A loop phenylalanine, flanked by a proline and a cysteine, is the most distinctive residue of the site addressed here. The target is an Rrf2 family transcriptional regulator from Deferribacterales, or possibly one domain of it, and the binder is a 77-residue helical minibinder. All structures and binding outcomes below come from computation, and none has been measured.

Target sequence: MDSFIAREGDYAIRIVVYLAENGGMKKVEEISAAIGVPKPTTAKVINRLKKSGLITTRTGKNGGIEAAPSALDSSLYDILKCMGVTLDINVCVAHPSACSRKPFCRVTHRLAEIQSVMTEQLMNSKVKDFIF

Starting binder sequence: HELTAREVVDLRLREAAREMGLNTPKSRRLYRELERPLRERLAGYEAAEGKTREDQESFERYVAAMAKIYRLQAKAR

Predicted structure:
């Protein structure tokens, strides 16, 4: 089953928002339960978020996972890009040189306009906007 | 006195360069990724026959949209 936003991107957004909202150190089991995603998948996404700097981890008995200081000001766009999720609407907008359409194409023009709006909205949506 | 498609592309590329700053490898890469396709599409547009006013308006909106996408990407983390 396909979605416009890749599944791991959705999971990443939910993890970052959860950690930012609830504060303190969390174990992978707690995060997995809160977002409803199996522990192995949750751990994989957490590791990629750690590598991108959106979350931090500490070892030891009192360690865990927490949102990085910068997470509140991060956008949904930032999270998705850190996960390597494509946000391109189609090949002609994403890779104009690979598009075999006419020298100019009104469909491509409209899709580029749509992508510009989608991109702006994702960038305007900050993690802090989703917490209390 | 309306601008030609070429003048619109040139203007939008200058504006994008100014806003992006072009002072890092990332911003320079993004600018090239914007410029190359716009120049290719412009060449195709200029070579096409039977263009209407509506065709030019559509092309100008495309150029503005692409410039906006890349300016936004340059601001991203």
């Amino acid at each position: 089953m396909d979605s416009f936003i890749a599944r791991e991107g959705d999971y990443a957004i939910r993890i970052v928002v959860y950690l930012a909202e609830n504060g303190g150190m969390k174990k992978v089991e707690e995060i997995s339960a809160a977002i409803g995603v199996p522990k192995p998948t949750t751990a994989k996404v957490i590791n990629r978020l750690k590598k991108s700097g959106l979350i931090t981890t500490r070892t030891g008995k009192n360690g865990g996972i927490e949102a990085a200081p910068s997470a509140l000001d991060s956008s949904l766009y930032d999270i998705l890009k850190c996960m390597g999720v494509t946000l391109d609407i189609n090949v002609c907008v994403a890779h104009p040189s690979a598009c075999s359409r006419k020298p100019f194409c009104r469909v491509t023009h409209r899709l580029a306009e749509i992508q510009s709006v989608m991109t702006e909205q994702l960038m305007n949506s900050k993690v802090k906007d989703f917490i209390f | 006195h309306e601008l030609t498609a070429r003048e619109v592309v040139d203007l939008r590329l200058r504006e994008a360069a100014r806003e992006m700053g072009l002072n890092t490898p990332k911003s320079r890469r993004l600018y090239r990724e914007l410029e190359r396709p716009l120049r290719e599409r412009l060449a195709g547009y200029e070579a096409a026959e039977g263009k209407t006013r509506e065709d030019q308006e559509s092309f100008e909106r495309y150029v503005a949209a692409m410039a906006k996408i890349y300016r936004l990407q340059a601001k991203a983390r």

That phenylalanine, target F104, is met by binder Y45, A48, K51 and D55. From the binder's second helix, P37 and E40 reach target P96 and S97. Its third helix follows the target helix running from R106 to M123, and its C-terminal tail meets target Y77 and D78. Each round makes replacements in the best binder so far, called the reference, which is initially the starting design.

Round 1 assesses the S58Q and Q73L variant, whose predicted binding is far weaker than that of the reference. In the reference's third helix, S58 hydrogen-bonds to target H109, while Q73 only grazes target Y77 and M123. The variant cannot be placed reliably on the target. Glutamine may be too long to reproduce serine's close-range bonding, although the leucine could also contribute.

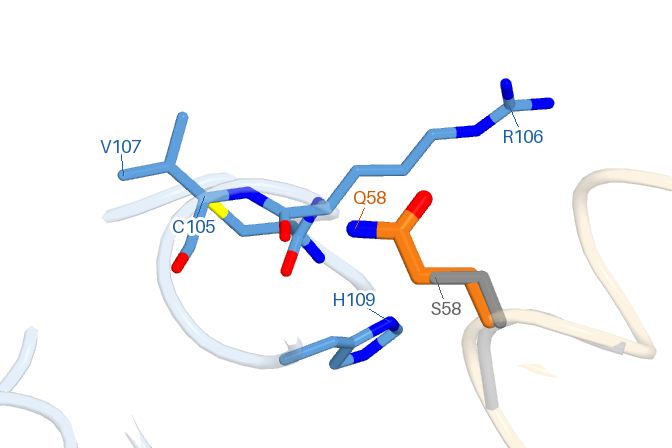
S58Q, overlaid on the reference pose near target C105, R106 and H109, with the old side chain gray, the new one orange and target residues blue. The close-ups each come from a single predicted structure, whose polar contacts are dashed; only those that persist from model to model count as bonds in the text.

In round 2, the binder with E2P and R41K is expected to bind about as avidly as the reference, which is retained. Binder position 2 has no lasting target contact in either form. In the second helix, R41 skims the target stretch from C92 to T108, whereas K41 rests against target P96. Binder R61 also comes near the like-charged target R110. Exchanging one long cation for another at a loose contact plausibly changes little.

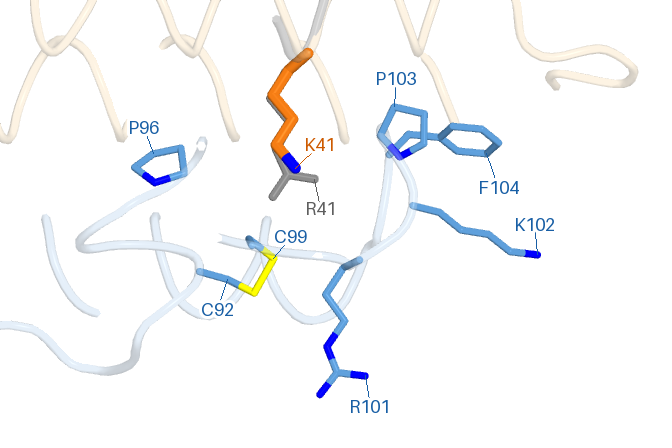
R41K beside target C92, P96, P103 and F104.

Round 3 brings M66I, K68L and I69K, after which predicted affinity stands far below that of the reference. All lie in the third helix, where M66 contacts target A112, K68 forms a salt bridge with target E120, and I69 lies against target Q115 and S116. No dependable complex emerges. Removing an ion pair and putting a charge in a nonpolar packing position are both plausible costs.

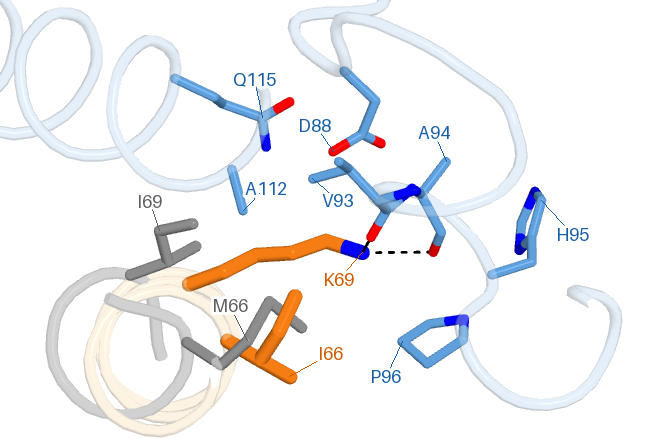
I69K and M66I among target V93, P96, A112 and Q115.

For the L72V and Q73K variant of round 4, computed affinity improves. Near the end of the third helix, L72 lies against target T119, E120 and M123; the shorter valine keeps T119 and M123 and exchanges the acidic E120 for the ring of Y77. K73 forms a salt bridge with target D88, where glutamine made only marginal contacts. Better nonpolar fit, charge pairing or both may account for the gain, and both replacements are carried forward.

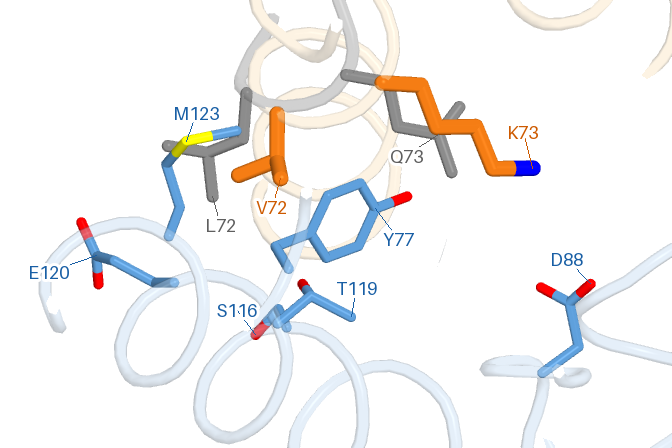
L72V and Q73K with target Y77, D88, T119 and M123.

Engineered into the reference in round 5, F59S and R77Q are predicted to loosen binding greatly. Binder F59 lies against target H109, and the terminal R77 contacts target L54 and hydrogen-bonds to target S74 and D78. The variant's position is unresolved. Serine offers little surface to the histidine ring, and glutamine lacks arginine's reach and charge beside an aspartate, so either end of the interface could be affected.

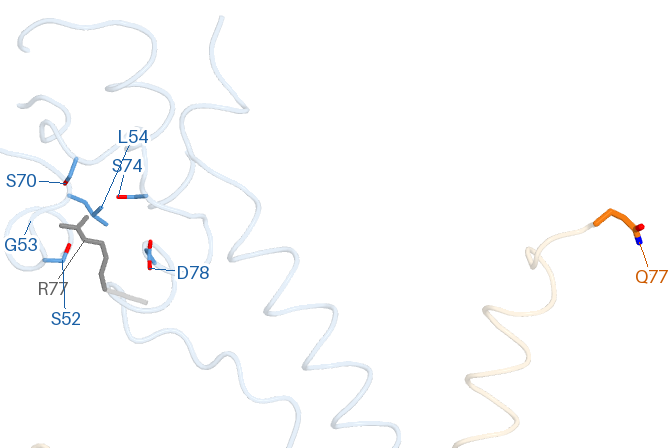
R77Q, overlaid on the reference pose near target L54, S74 and D78.

In round 6, P37I and E40W leave the binder probably binding more tightly, according to the model. In the second helix, isoleucine preserves proline's contact with target P96. E40, by now only brushing target S97, gives way to a tryptophan spanning target P96, S97 and P103, and binder R41 gains a hydrogen bond to the backbone of target C92. Proline rings are good partners for a broad aromatic face, which may explain the gain, though the isoleucine is not tested separately. This variant becomes the reference.

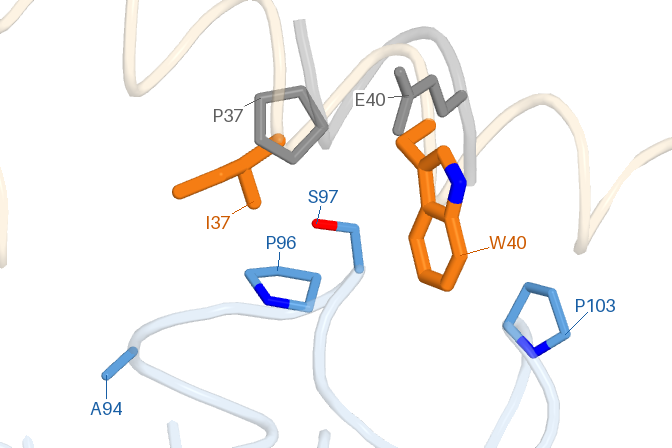
E40W and P37I beside target P96, S97 and P103.

Round 7 examines W40F with K68Y, and modelled binding is much weaker than that of the reference. Phenylalanine offers a smaller ring to the target prolines that W40 covers, and tyrosine cannot replace the salt bridge from K68 to target E120. With no trustworthy model of the complex, the two possible costs cannot be separated.

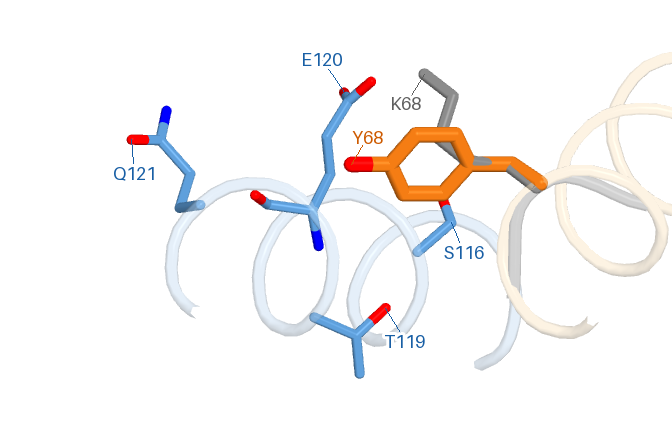
K68Y, overlaid on the reference pose near target S116, T119 and E120.

The round 8 binder, with R41I and F59R, is predicted to bind far less avidly than the reference. R41 at this stage hydrogen-bonds to the backbone of target C92, K102 and P103, which an isoleucine side chain cannot do. F59R puts a charge where a nonpolar ring meets target H109. The variant finds no settled placement, so both explanations remain inferences.

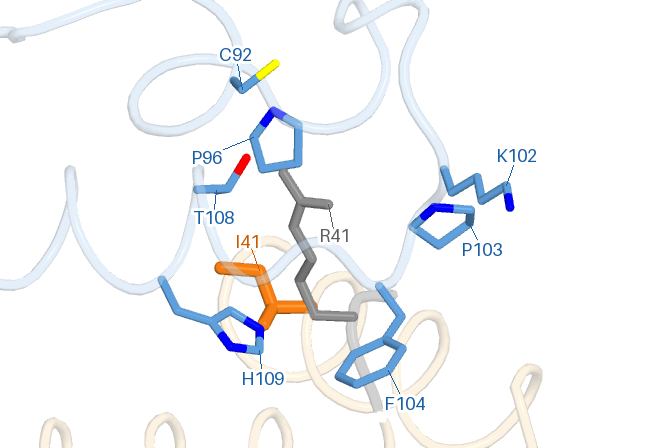
R41I, overlaid on the reference pose near target C92, K102 and P103.

After R41K, R61K and A76M in round 9, computed affinity falls well below that of the reference. Beforehand, R41 bonds to the target backbone, R61 pairs with target E113, and A76 in the tail sits against target Y77. The new contacts are uncertain. Lysine keeps the charge but has fewer hydrogen-bond donors than arginine, and methionine may crowd the tyrosine. R41K was tolerated in round 2, before those backbone bonds formed, so its share is unclear.

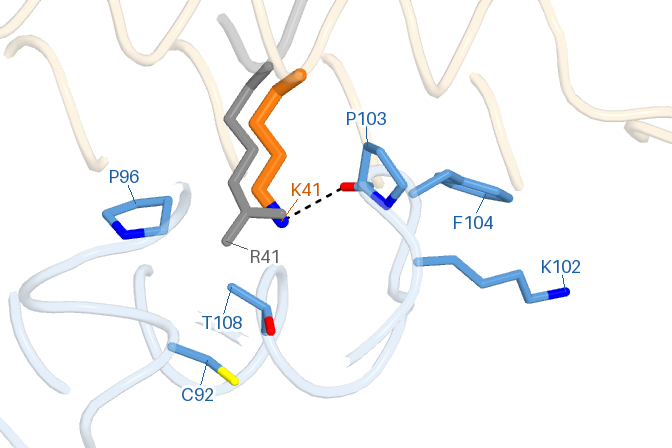
R41K beside target C92, K102, P103 and T108.

For A48G and D55G, in round 10, predicted affinity declines steeply. A48, in the loop before the third helix, now only skims target F104, but D55 both touches that ring and forms a salt bridge with target R106. No reliable binding geometry is obtained. Glycine removes these side chains and may also make the start of the helix more flexible.

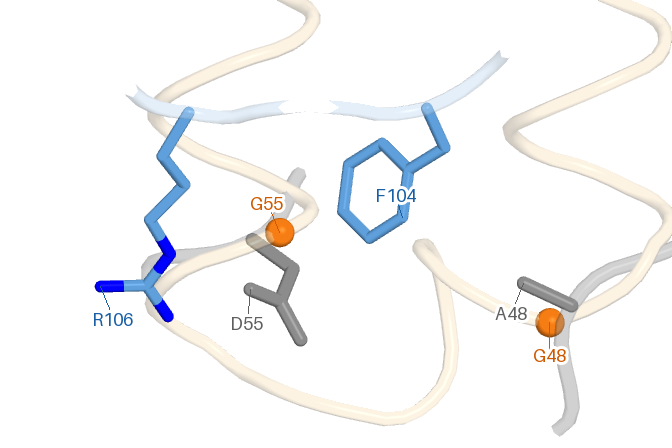
D55G and A48G, overlaid on the reference pose near target F104 and R106.

Introduced together in round 11, R41G, R61K and Y62R sharply loosen modelled binding. The binder adopts a different pose. G41 lacks the arginine's bonds to the target backbone and grazes target I114 and M118, while K61 has no persistent partner in place of target E113. Where Y62 lay against target H109 and A112, R62 meets target Q121 and hydrogen-bonds to S125. Losing several anchors together probably causes the displacement.

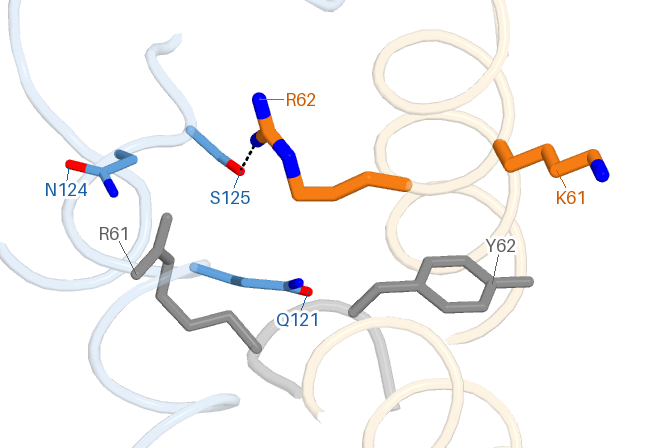
Y62R and R61K near target Q121, N124 and S125, with the earlier binder overlaid on the new pose.

Round 12 makes E54A and I69L, which are expected to leave the binder binding much less tightly. E54, early in the third helix, only brushes target R106, and alanine has no stable contact. Leucine at 69 keeps target Q115 but trades S116 for T119, and binder K68 also loses S116. Isoleucine's branching may fit better here, or the glutamate may attract R106 from a distance, but these modest changes do not fully explain so large a drop.

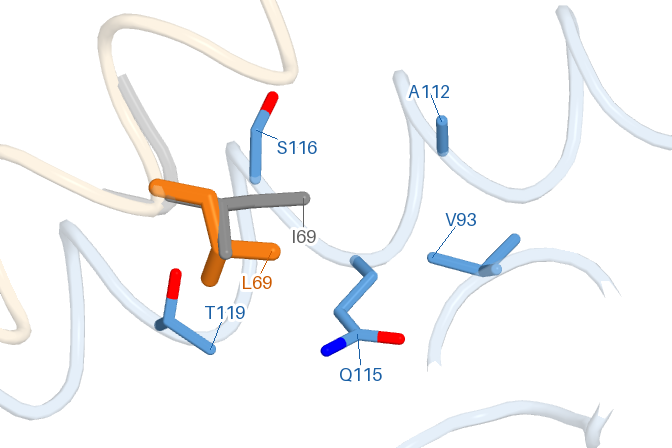
I69L among target A112, Q115, S116 and T119.

The variant in round 13 carries I37Q and W40E, and its predicted binding is weaker than that of the reference. Q37 still touches target P96, but E40 retains only target S97, giving up P96 and P103. Binder R41 loses its bond to the backbone of target C92. This roughly reverses round 6 and supports the inference that the proline patch prefers nonpolar cover.

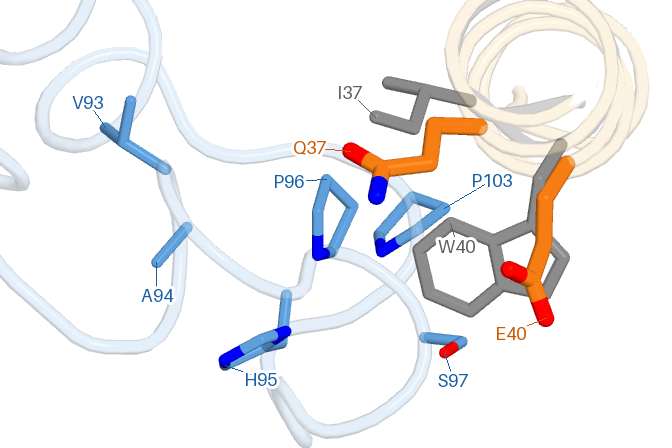
W40E and I37Q beside target P96, S97 and P103.

With Y62K and K68N, the round 14 binder should, by the model, bind far less avidly than the reference. Lysine replaces the ring lying against target H109 and A112, and asparagine is too short and neutral to recreate the salt bridge with target E120. The complex is too uncertain to interpret. Both positions have changed in earlier large losses, though never alone.

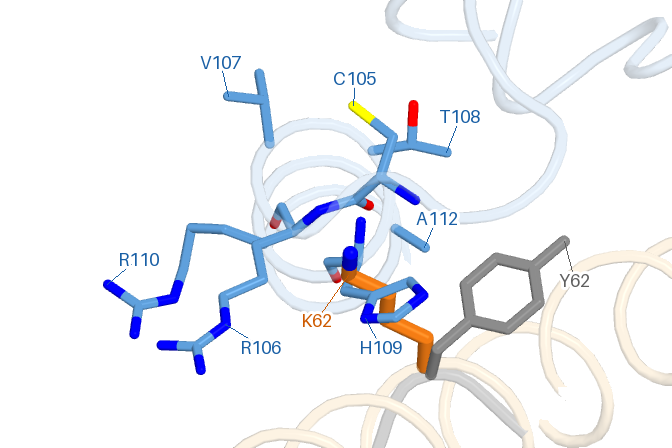
Y62K, overlaid on the reference pose near target T108, H109 and A112.

Following E2P, R41E and F59M in round 15, predicted affinity stands above that of the reference. P2 has no steady target partner. E41 keeps contact with target P103 but exchanges arginine's backbone bonds for hydrogen bonds to the backbone of target C105 and to H109. Methionine preserves the contact of position 59 with H109, and binder S58 gains contact with target R106 and a backbone hydrogen bond with H109. An acceptor may suit this basic part of the target better than a cation, although no replacement is isolated. All three are carried forward.

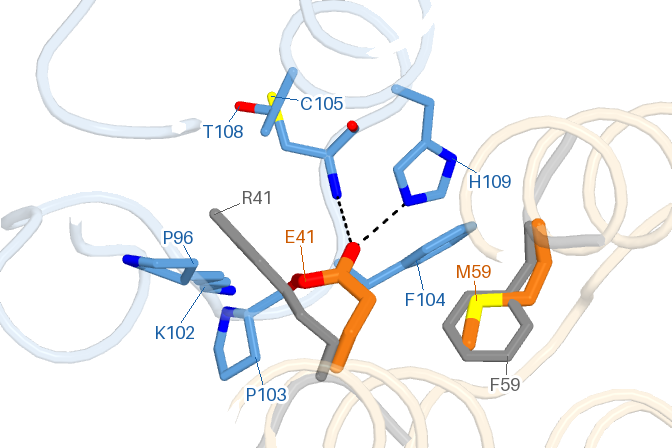
R41E and F59M with target P103, F104, C105 and H109.

For the E41G and M66F variant of round 16, modelled affinity declines markedly. G41 scarcely reaches target P103, and the glutamate's hydrogen bonds vanish. F66 extends the methionine's contact, now with target V93, to P96 and A112. Elsewhere, binder S58 loses the contacts gained in round 15 and binder R77 leaves target L54. The added nonpolar surface apparently fails to compensate, or the larger ring itself shifts the binder.

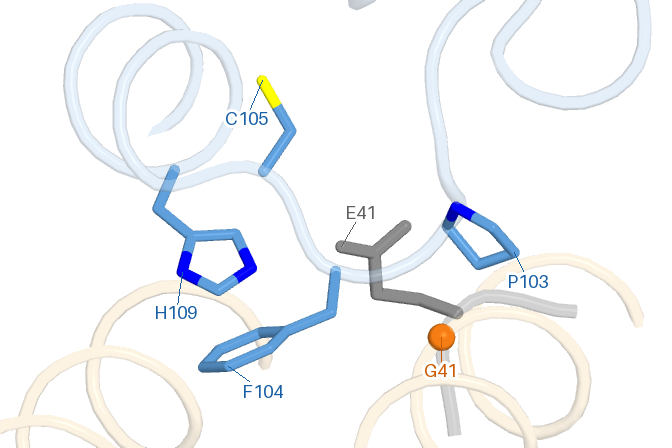
E41G beside target P103, C105 and H109.

Built into the reference in round 17, E41M, Y45F and A65S are computed to loosen binding severely. Methionine cannot match the hydrogen bonding of E41, Y45F removes a hydroxyl beside target F104, and A65S adds one against target A112 and E113. The binder has no well-defined placement. A cost at position 41 would agree with round 16, but the other replacements may matter too.

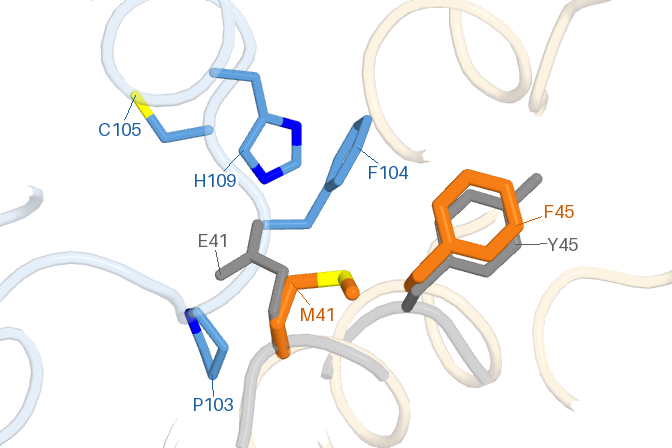
E41M and Y45F near target P103, F104, C105 and H109.

In round 18, D55E, S58R and K73Y leave the binder predicted to bind far less tightly. E55 still touches target F104 but loses the salt bridge with R106. R58 gives up serine's hydrogen bonds to target H109 and brings its positive charge close to R106. Y73 hydrogen-bonds to target D88 and Q115, whereas K73 by now only grazes D88 and Y77. Binder E41 shifts its backbone bond from target C105 to F104, while binder M59 and R77 lose target H109 and L54, respectively. Disruption around R106 and H109 seems to outweigh the tyrosine's new bonds.

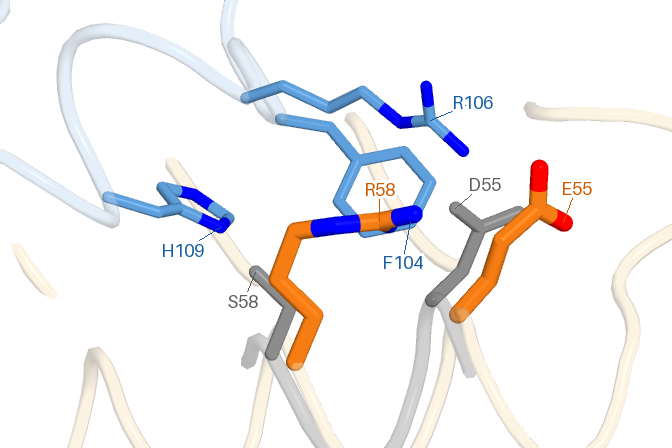
S58R and D55E with target F104, R106 and H109.

The best design overall is the round 15 binder, which combines E2P, P37I, E40W, R41E, F59M, L72V and Q73K. Its interface is modelled with confidence, and its predicted binding is far stronger than that of the starting design.

Final binder sequence: HPLTAREVVDLRLREAAREMGLNTPKSRRLYRELERILRWELAGYEAAEGKTREDQESMERYVAAMAKIYRVKAKAR

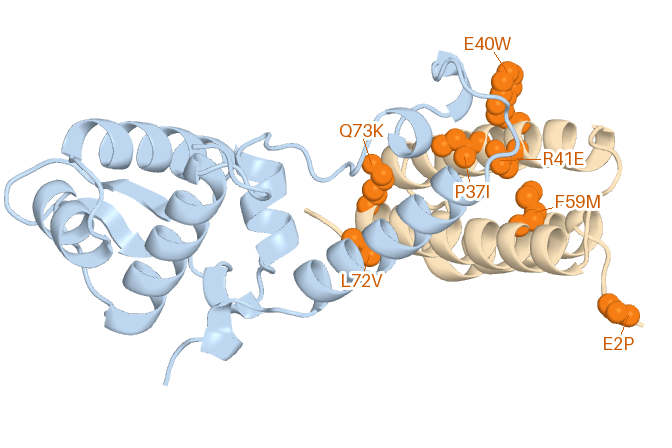
The final complex, with the target pale blue, the binder pale orange and side chains that differ from the start shown as orange spheres.

Since every round combines replacements, preferences at single positions remain inferences. Over target P96 and P103, the predictions favor nonpolar cover from binder I37 and W40. Around target F104, C105, R106 and H109, they favor a hydrogen-bond acceptor such as glutamate at binder position 41, tyrosine at 45, a short acid at 55, a small hydroxyl at 58 and a sizeable nonpolar side chain at 59.

Further along the target helix, they favor keeping binder R61 and K68 opposite target E113 and E120, with binder Y62, A65, M66 and I69 supplying the packing. Valine at 72 and alanine at 76 suit target Y77, and arginine at 77 reaches target S74 and D78. The salt bridge from binder K73 does not persist and appears less central.

The predictions disfavor variants that break the helix's salt bridges, put glycine at contact positions, introduce charge at binder positions 59, 62 or 69, or place a long cation beside target R106.